Editing a minibinder against a PIN domain protein

We began with an 87-residue minibinder that had no well-defined position on its target, a PIN domain-containing protein from the TACK group. All the structures and binding outcomes here were computed, and none came from an assay.

The target sequence was: MSLILIDTNVFLELLLGRKRAEECERLLDLVSKGEIEAVVTHFSVHALEAILKDSEALILLLRNIQYSSGLYVYSTDLTEEEAIAIVSQKMGRDFDDSLQYYVAKKLGAECIVSFDKHFDGLDIPRVEPKHILERTRKR

The starting binder was: MSFRYRELGMTPLEQIRASLESLRENLRFLKERADTLSPSTRRTARFFLRSRIEGLAEFFLEETGKPNPAHDAVAAAFNEFFAGDDQ

Computed backbone of the complex, before any changes:
Amino acid sequence: MSLILIDTNVFLELLLGRKRAEECERLLDLVSKGEIEAVVTHFSVHALEAILKDSEALILLLRNIQYSSGLYVYSTDLTEEEAIAIVSQKMGRDFDDSLQYYVAKKLGAECIVSFDKHFDGLDIPRVEPKHILERTRKR
Amino acid sequence: MSFRYRELGMTPLEQIRASLESLRENLRFLKERADTLSPSTRRTARFFLRSRIEGLAEFFLEETGKPNPAHDAVAAAFNEFFAGDDQ
Repeated sequence: MSLILIDTNVFLELLLGRKRAEECERLLDLVSKGEIEAVVTHFSVHALEAILKDSEALILLLRNIQYSSGLYVYSTDLTEEEAIAIVSQKMGRDFDDSLQYYVAKKLGAECIVSFDKHFDGLDIPRVEPKHILERTRKR
Repeated sequence: MSFRYRELGMTPLEQIRASLESLRENLRFLKERADTLSPSTRRTARFFLRSRIEGLAEFFLEETGKPNPAHDAVAAAFNEFFAGDDQ
């Protein structure tokens, strides 16, 4: 089973009840149950905390994310973040996108799962949750 | 496919007990605050707790082969709390 990196907006789509919440829920349910292995950056976890702006939601997120069997949280260190900042500047991409890409490359993720088209054109494909679901059924 | 508790050297039963206690605490937290929960908080809670309850049921049945009354009670409490949320 190949590793995927899940971007912040996949979680947000579900948690805020947005238009594509169903496909995000189905993907994240498979990850939570350990049927799909995924990484989320600690940076994305912090972004979720900041966006939800709801201490009850934050407590529930933090309490329960650690029980997701297929979900790995990767934290960058300062040396890594210095390197990411340098690459971000050279490529003209914002730091957040560059950090997600760095982690995906470092951990050997086959794709970045995100609705953000800013990830298009990298040497790791961007896909949406429905594309992962189509590839993993019936195996 | 396994719960993360296996990485901590816990037996399957210890893992089930720890997870059931965590789920009970989450449900108590929700019940105490039911009147003030935002829609976002309810969606967050519903997703994570449902996913864990279902995953625990599969894991428990594979490891023990029998229904667990404590798990049944947790599942029932979850369903009762979210009964009006079923879309």

Each mutant was built on the best design so far, and its edits were carried forward only if it ranked higher.

The first mutant carried L37R, and the predicted verdict was detrimental. Neither leucine nor arginine at this binder loop position gave a reliable pose, so there were no contacts to explain the result.

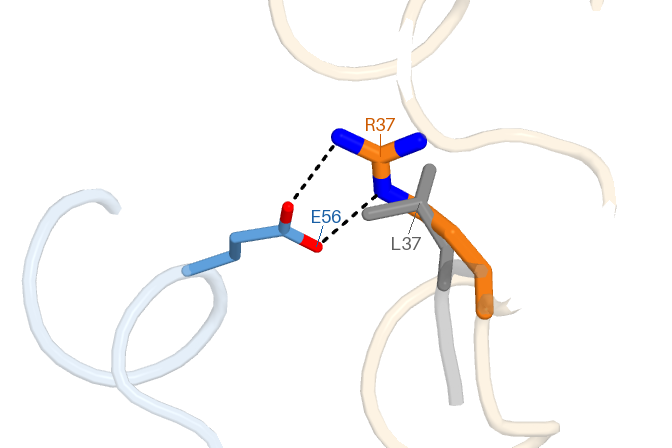
L37R is shown near target Glu56, with the old side chain gray, the new one orange and target residues blue. These views use one predicted model apiece and draw its polar contacts as dashes; the text follows the consensus of the predictions, so the two can differ.

Binding-wise, the mutant with S2L and A18D was predicted to be improved. The binder now took a definite position: Leu2, on its strand, lay against target Tyr72 and Tyr74, while Asp18, on its first helix, hydrogen-bonded to target Tyr67. Tyrosine suits both partners, offering a nonpolar ring and a polar hydroxyl, but neither edit could be credited alone. Both were kept.

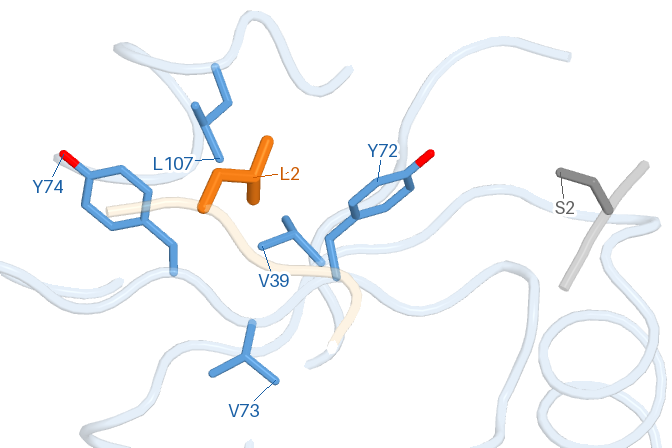
S2L is shown near target Tyr72, Val73 and Tyr74, with the old binder laid onto the new pose.

In the modelled complex, G55A bound far less favorably than the best design so far. Gly55, on the binder's second helix, had only grazed target Lys33, yet with alanine the pose became uncertain. Perhaps there was no room for a methyl group, though so light a contact did not establish that.

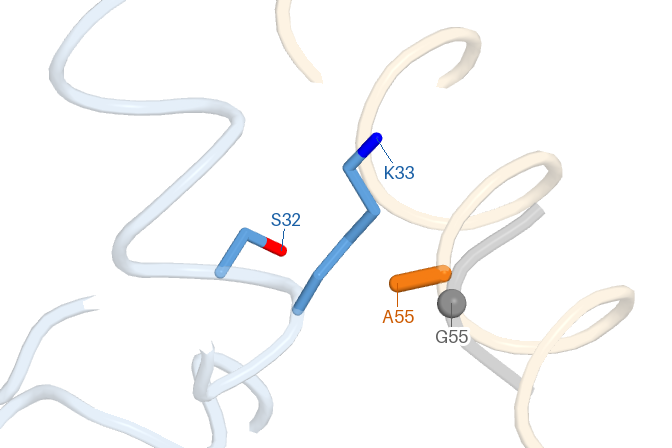
G55A is shown beside target Ser32 and Lys33.

With Y5F and A45V, predicted affinity fell sharply. The binder's loop residue Tyr5 had rested on target Gln66 and Val73, and its second-helix Ala45 on target Leu60. The mutant had no dependable pose, which could have reflected the missing hydroxyl, the bulkier valine or both.

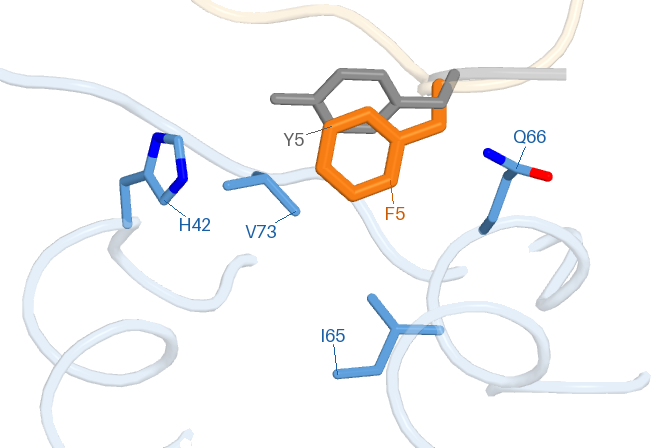
Y5F is shown among target His42, Ile65, Gln66 and Val73.

For F29N with E58Y, the computed verdict was strongly detrimental. Phe29, on the binder's first helix, had covered target Glu56 and Ile59, while Glu58, on its second, sat near the like-charged target Glu35. The pose did not hold. Losing the phenyl ring may have outweighed any relief from repulsion, but the edits were not tested separately.

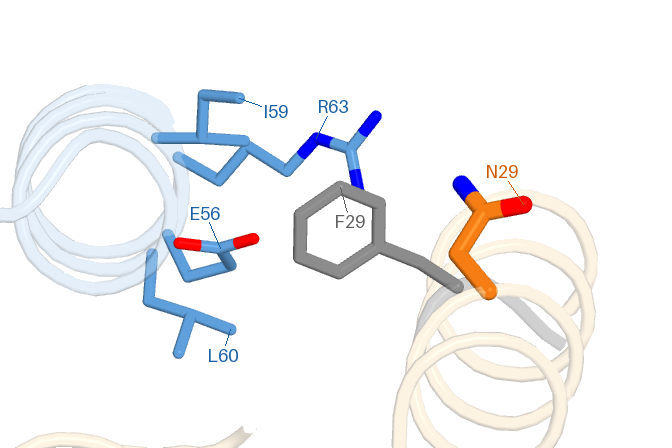
F29N is shown near target Glu56, Ile59 and Leu60, with the mutant laid onto the earlier design's pose.

As for binding, S22V was predicted to be badly impaired. Ser22, on the binder's first helix, had sat against target Tyr67, and valine left no clear placement. A branched, nonpolar side chain may have fitted poorly so close to that ring.

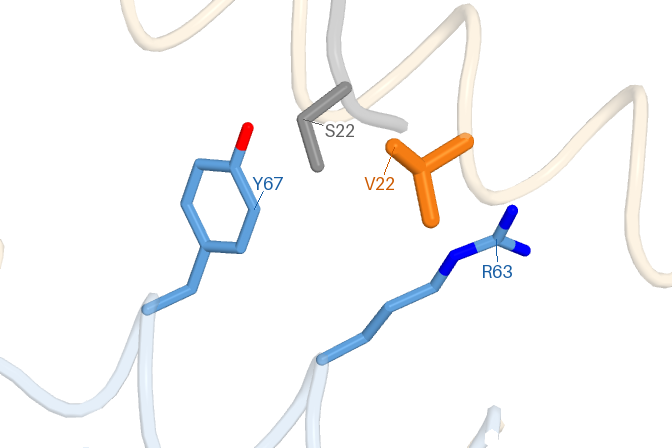
S22V is shown with target Arg63 and Tyr67.

In the computed complex, S40T bound far more favorably than the best design so far. On the binder's second helix, Ser40 had hydrogen-bonded to the backbone of target Leu15, whereas threonine just brushed target Leu15, Leu16, Leu52, Asp54 and Ala57. Elsewhere, binder Asn26 switched its hydrogen bond from target Arg63 to Asn64, and binder Thr41 gained one to the backbone of target Ala57. Binder Phe29 replaced Leu30 against target Leu60, and binder Leu37 left target Glu56. The benefit may therefore have come from a resettling of the helices around the added methyl group. The edit was kept.

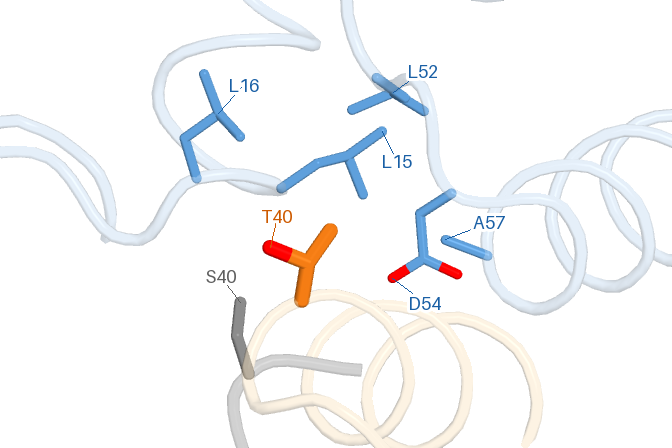
S40T is shown among target Leu15, Leu16, Leu52, Asp54 and Ala57.

With R33N, expected affinity dropped far below that of the best design so far. Arg33, on the binder's first helix, had formed a salt bridge with target Glu56. Asparagine is short and neutral, which plausibly explained why the mutant found no settled position.

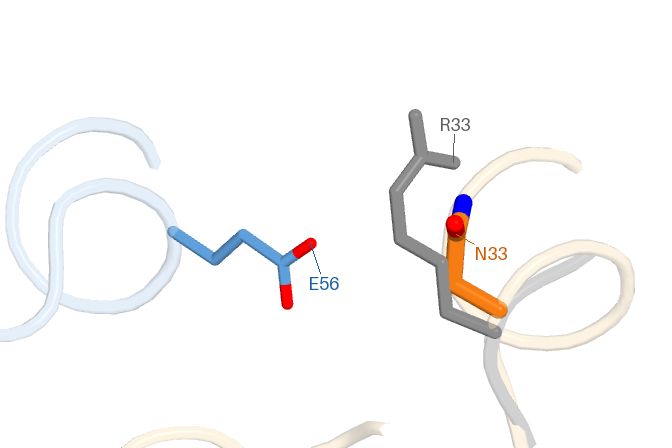
R33N is shown beside target Glu56.

The predicted verdict on F47H was severely detrimental. Phe47, on the binder's second helix, had nestled among target Leu14, Glu25, Leu28 and Asp29. Histidine gave no reliable pose, perhaps because its smaller, more polar ring suited the two leucines poorly.

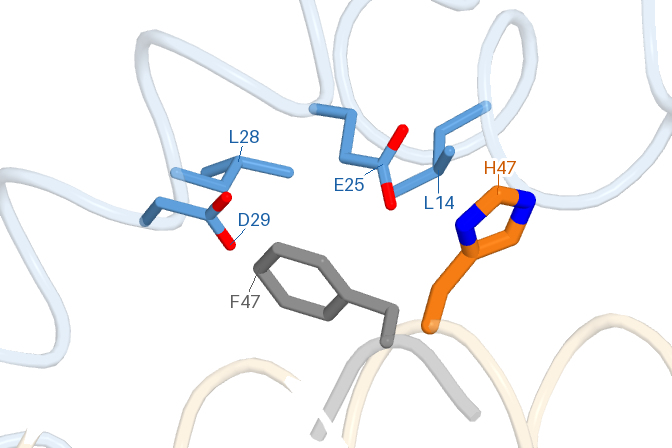
F47H is shown among target Leu14, Glu25, Leu28 and Asp29.

In terms of modelled binding, A45Q was greatly impaired. Binder Ala45 had pressed against target Leu60, and glutamine left the placement unresolved. This suggested a space that fits only a small side chain, consistent with the earlier mutant containing valine there.

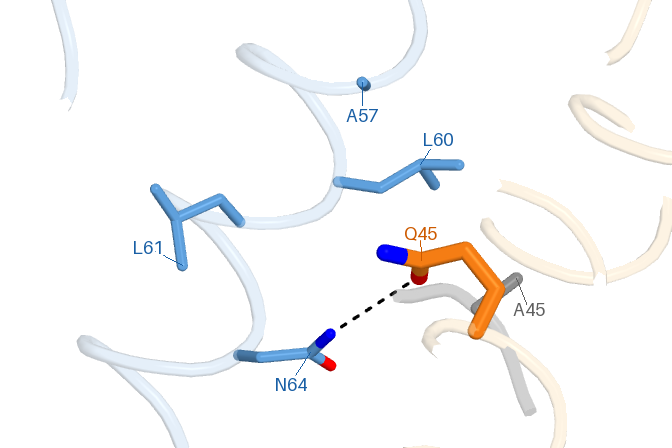
A45Q is shown with target Ala57, Leu60, Leu61 and Asn64.

Modelled with the target, E54W bound much less favorably than the best design so far. Glu54, on the binder's second helix, had made a salt bridge with target Lys33 despite the nearby negative charge of target Asp29. Tryptophan yielded no firm pose, possibly through its bulk or the lost charge pair.

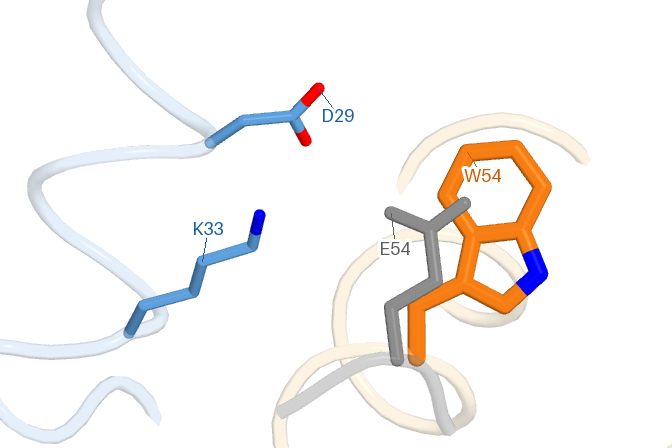
E54W is shown beside target Asp29 and Lys33.

With R52Q and K66D, computed affinity decreased steeply. Arg52, on the binder's second helix, had hydrogen-bonded to target Asn64 and leaned on target Tyr67, while the binder's loop residue Lys66 had no lasting target contact. That made the arginine edit the likelier reason the pose was lost, although the charge reversal could also have mattered.

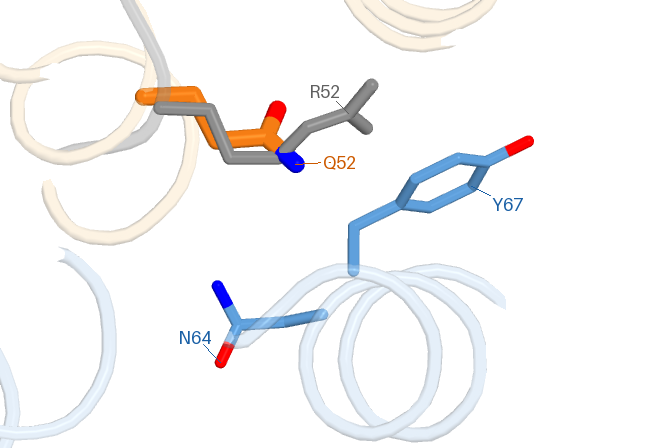
R52Q is shown with target Asn64 and Tyr67.

For T44H, the computed verdict was highly detrimental. Thr44, on the binder's second helix, had been tucked among target Leu15, Leu60 and Leu61. The mutant could not be placed with confidence, probably because a larger polar ring fitted badly among those leucines.

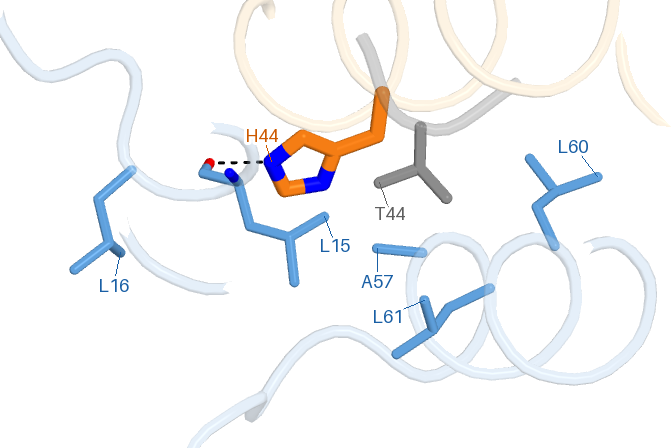
T44H is shown near target Leu15, Leu60 and Leu61.

Binding-wise, L37N with T41Y was predicted to be heavily impaired. Binder Leu37 had only skimmed target Glu56, but Thr41, on the second helix, had lain against target Glu56 and Ala57, hydrogen-bonding to Asp54 and the Ala57 backbone. No clear pose remained. Tyrosine may have been too large, though the loop edit could have contributed.

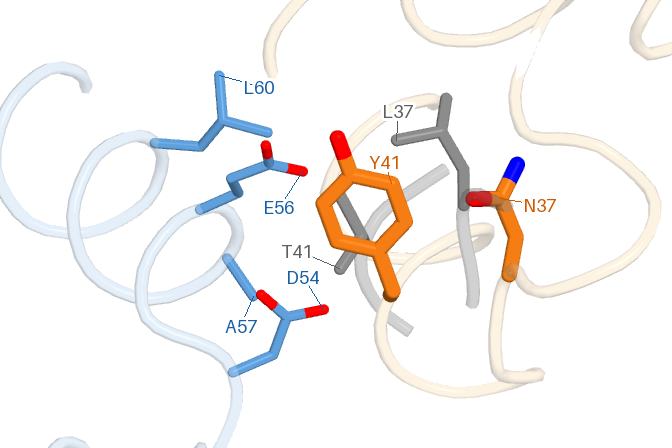
T41Y and L37N are shown with target Asp54, Glu56, Ala57 and Leu60.

In the modelled complex, T41A bound more favorably than the best design so far. Alanine gave up both of threonine's hydrogen bonds but stayed against target Glu56 and Ala57. Binder Leu30 and Leu37 regained contact with target Leu60 and Glu56, respectively, while binder Glu58 lost a salt bridge to target Lys33. Close fit seemed to matter more here than hydrogen bonding, and the edit was kept.

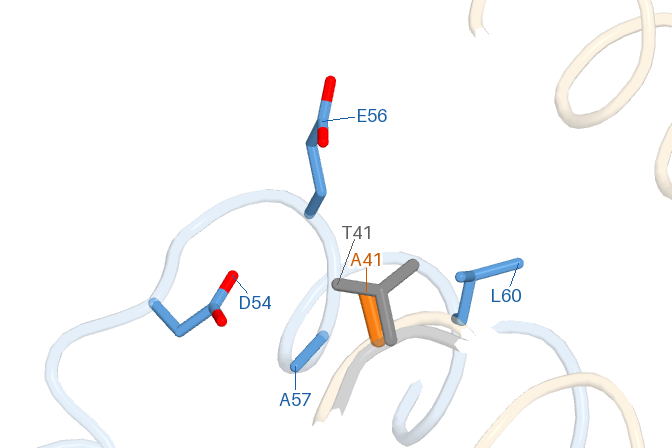
T41A is shown with target Asp54, Glu56, Ala57 and Leu60.

With M1Q, predicted affinity roughly matched the best design so far. On the binder's strand, Met1 had made a backbone hydrogen bond with target Ser75, whereas glutamine rested on target Val73. The rest of the strand traded contacts with target Tyr72, Val73 and Tyr74 for others with Gln66, Ser68 and Ser69. The exchange apparently balanced out, and methionine stayed.

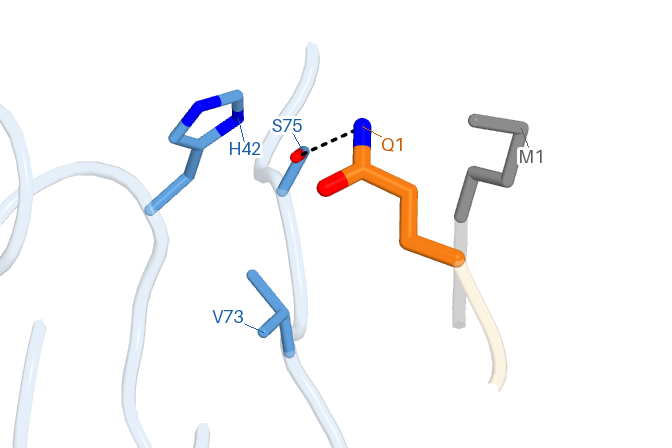
M1Q is shown near target His42, Val73 and Ser75, with the old binder laid onto the new pose.

The best design overall carried S2L, A18D, S40T and T41A. It had a confidently modelled interface and was predicted to bind far better than the start.

Its sequence was: MLFRYRELGMTPLEQIRDSLESLRENLRFLKERADTLSPTARRTARFFLRSRIEGLAEFFLEETGKPNPAHDAVAAAFNEFFAGDDQ

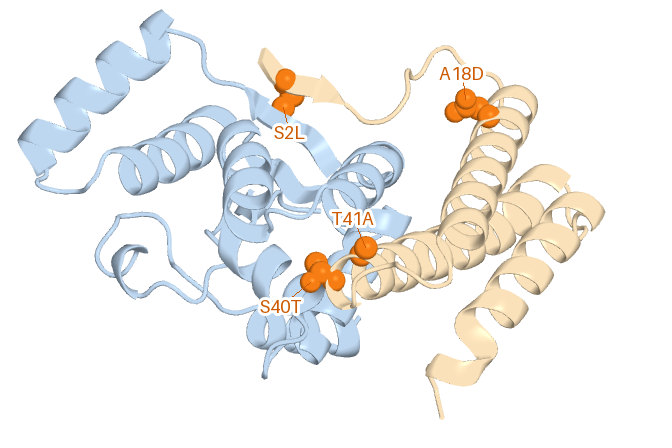
The whole final complex is shown with the target pale blue, the binder pale orange and side chains that differ from the start as orange spheres.

So what did this target want from a binder? The predictions favored compact side chains where the binder's second helix met the surface around target Ala57 and Leu60: threonine at 40 and 44, and alanine at 41 and 45. They also favored Phe47 against target Leu14 and Leu28, small residues at binder positions 22 and 55, and salt bridges from binder Arg33 to target Glu56 and from binder Glu54 to target Lys33.

With support only from paired edits, they favored binder Leu2 and Asp18 against the target's tyrosines, a phenyl ring at 29, and an arginine at 52 reaching target Asn64. They argued against adding bulk at close approaches, putting polar rings against the target's leucines, or giving up the charges at binder positions 33 and 54.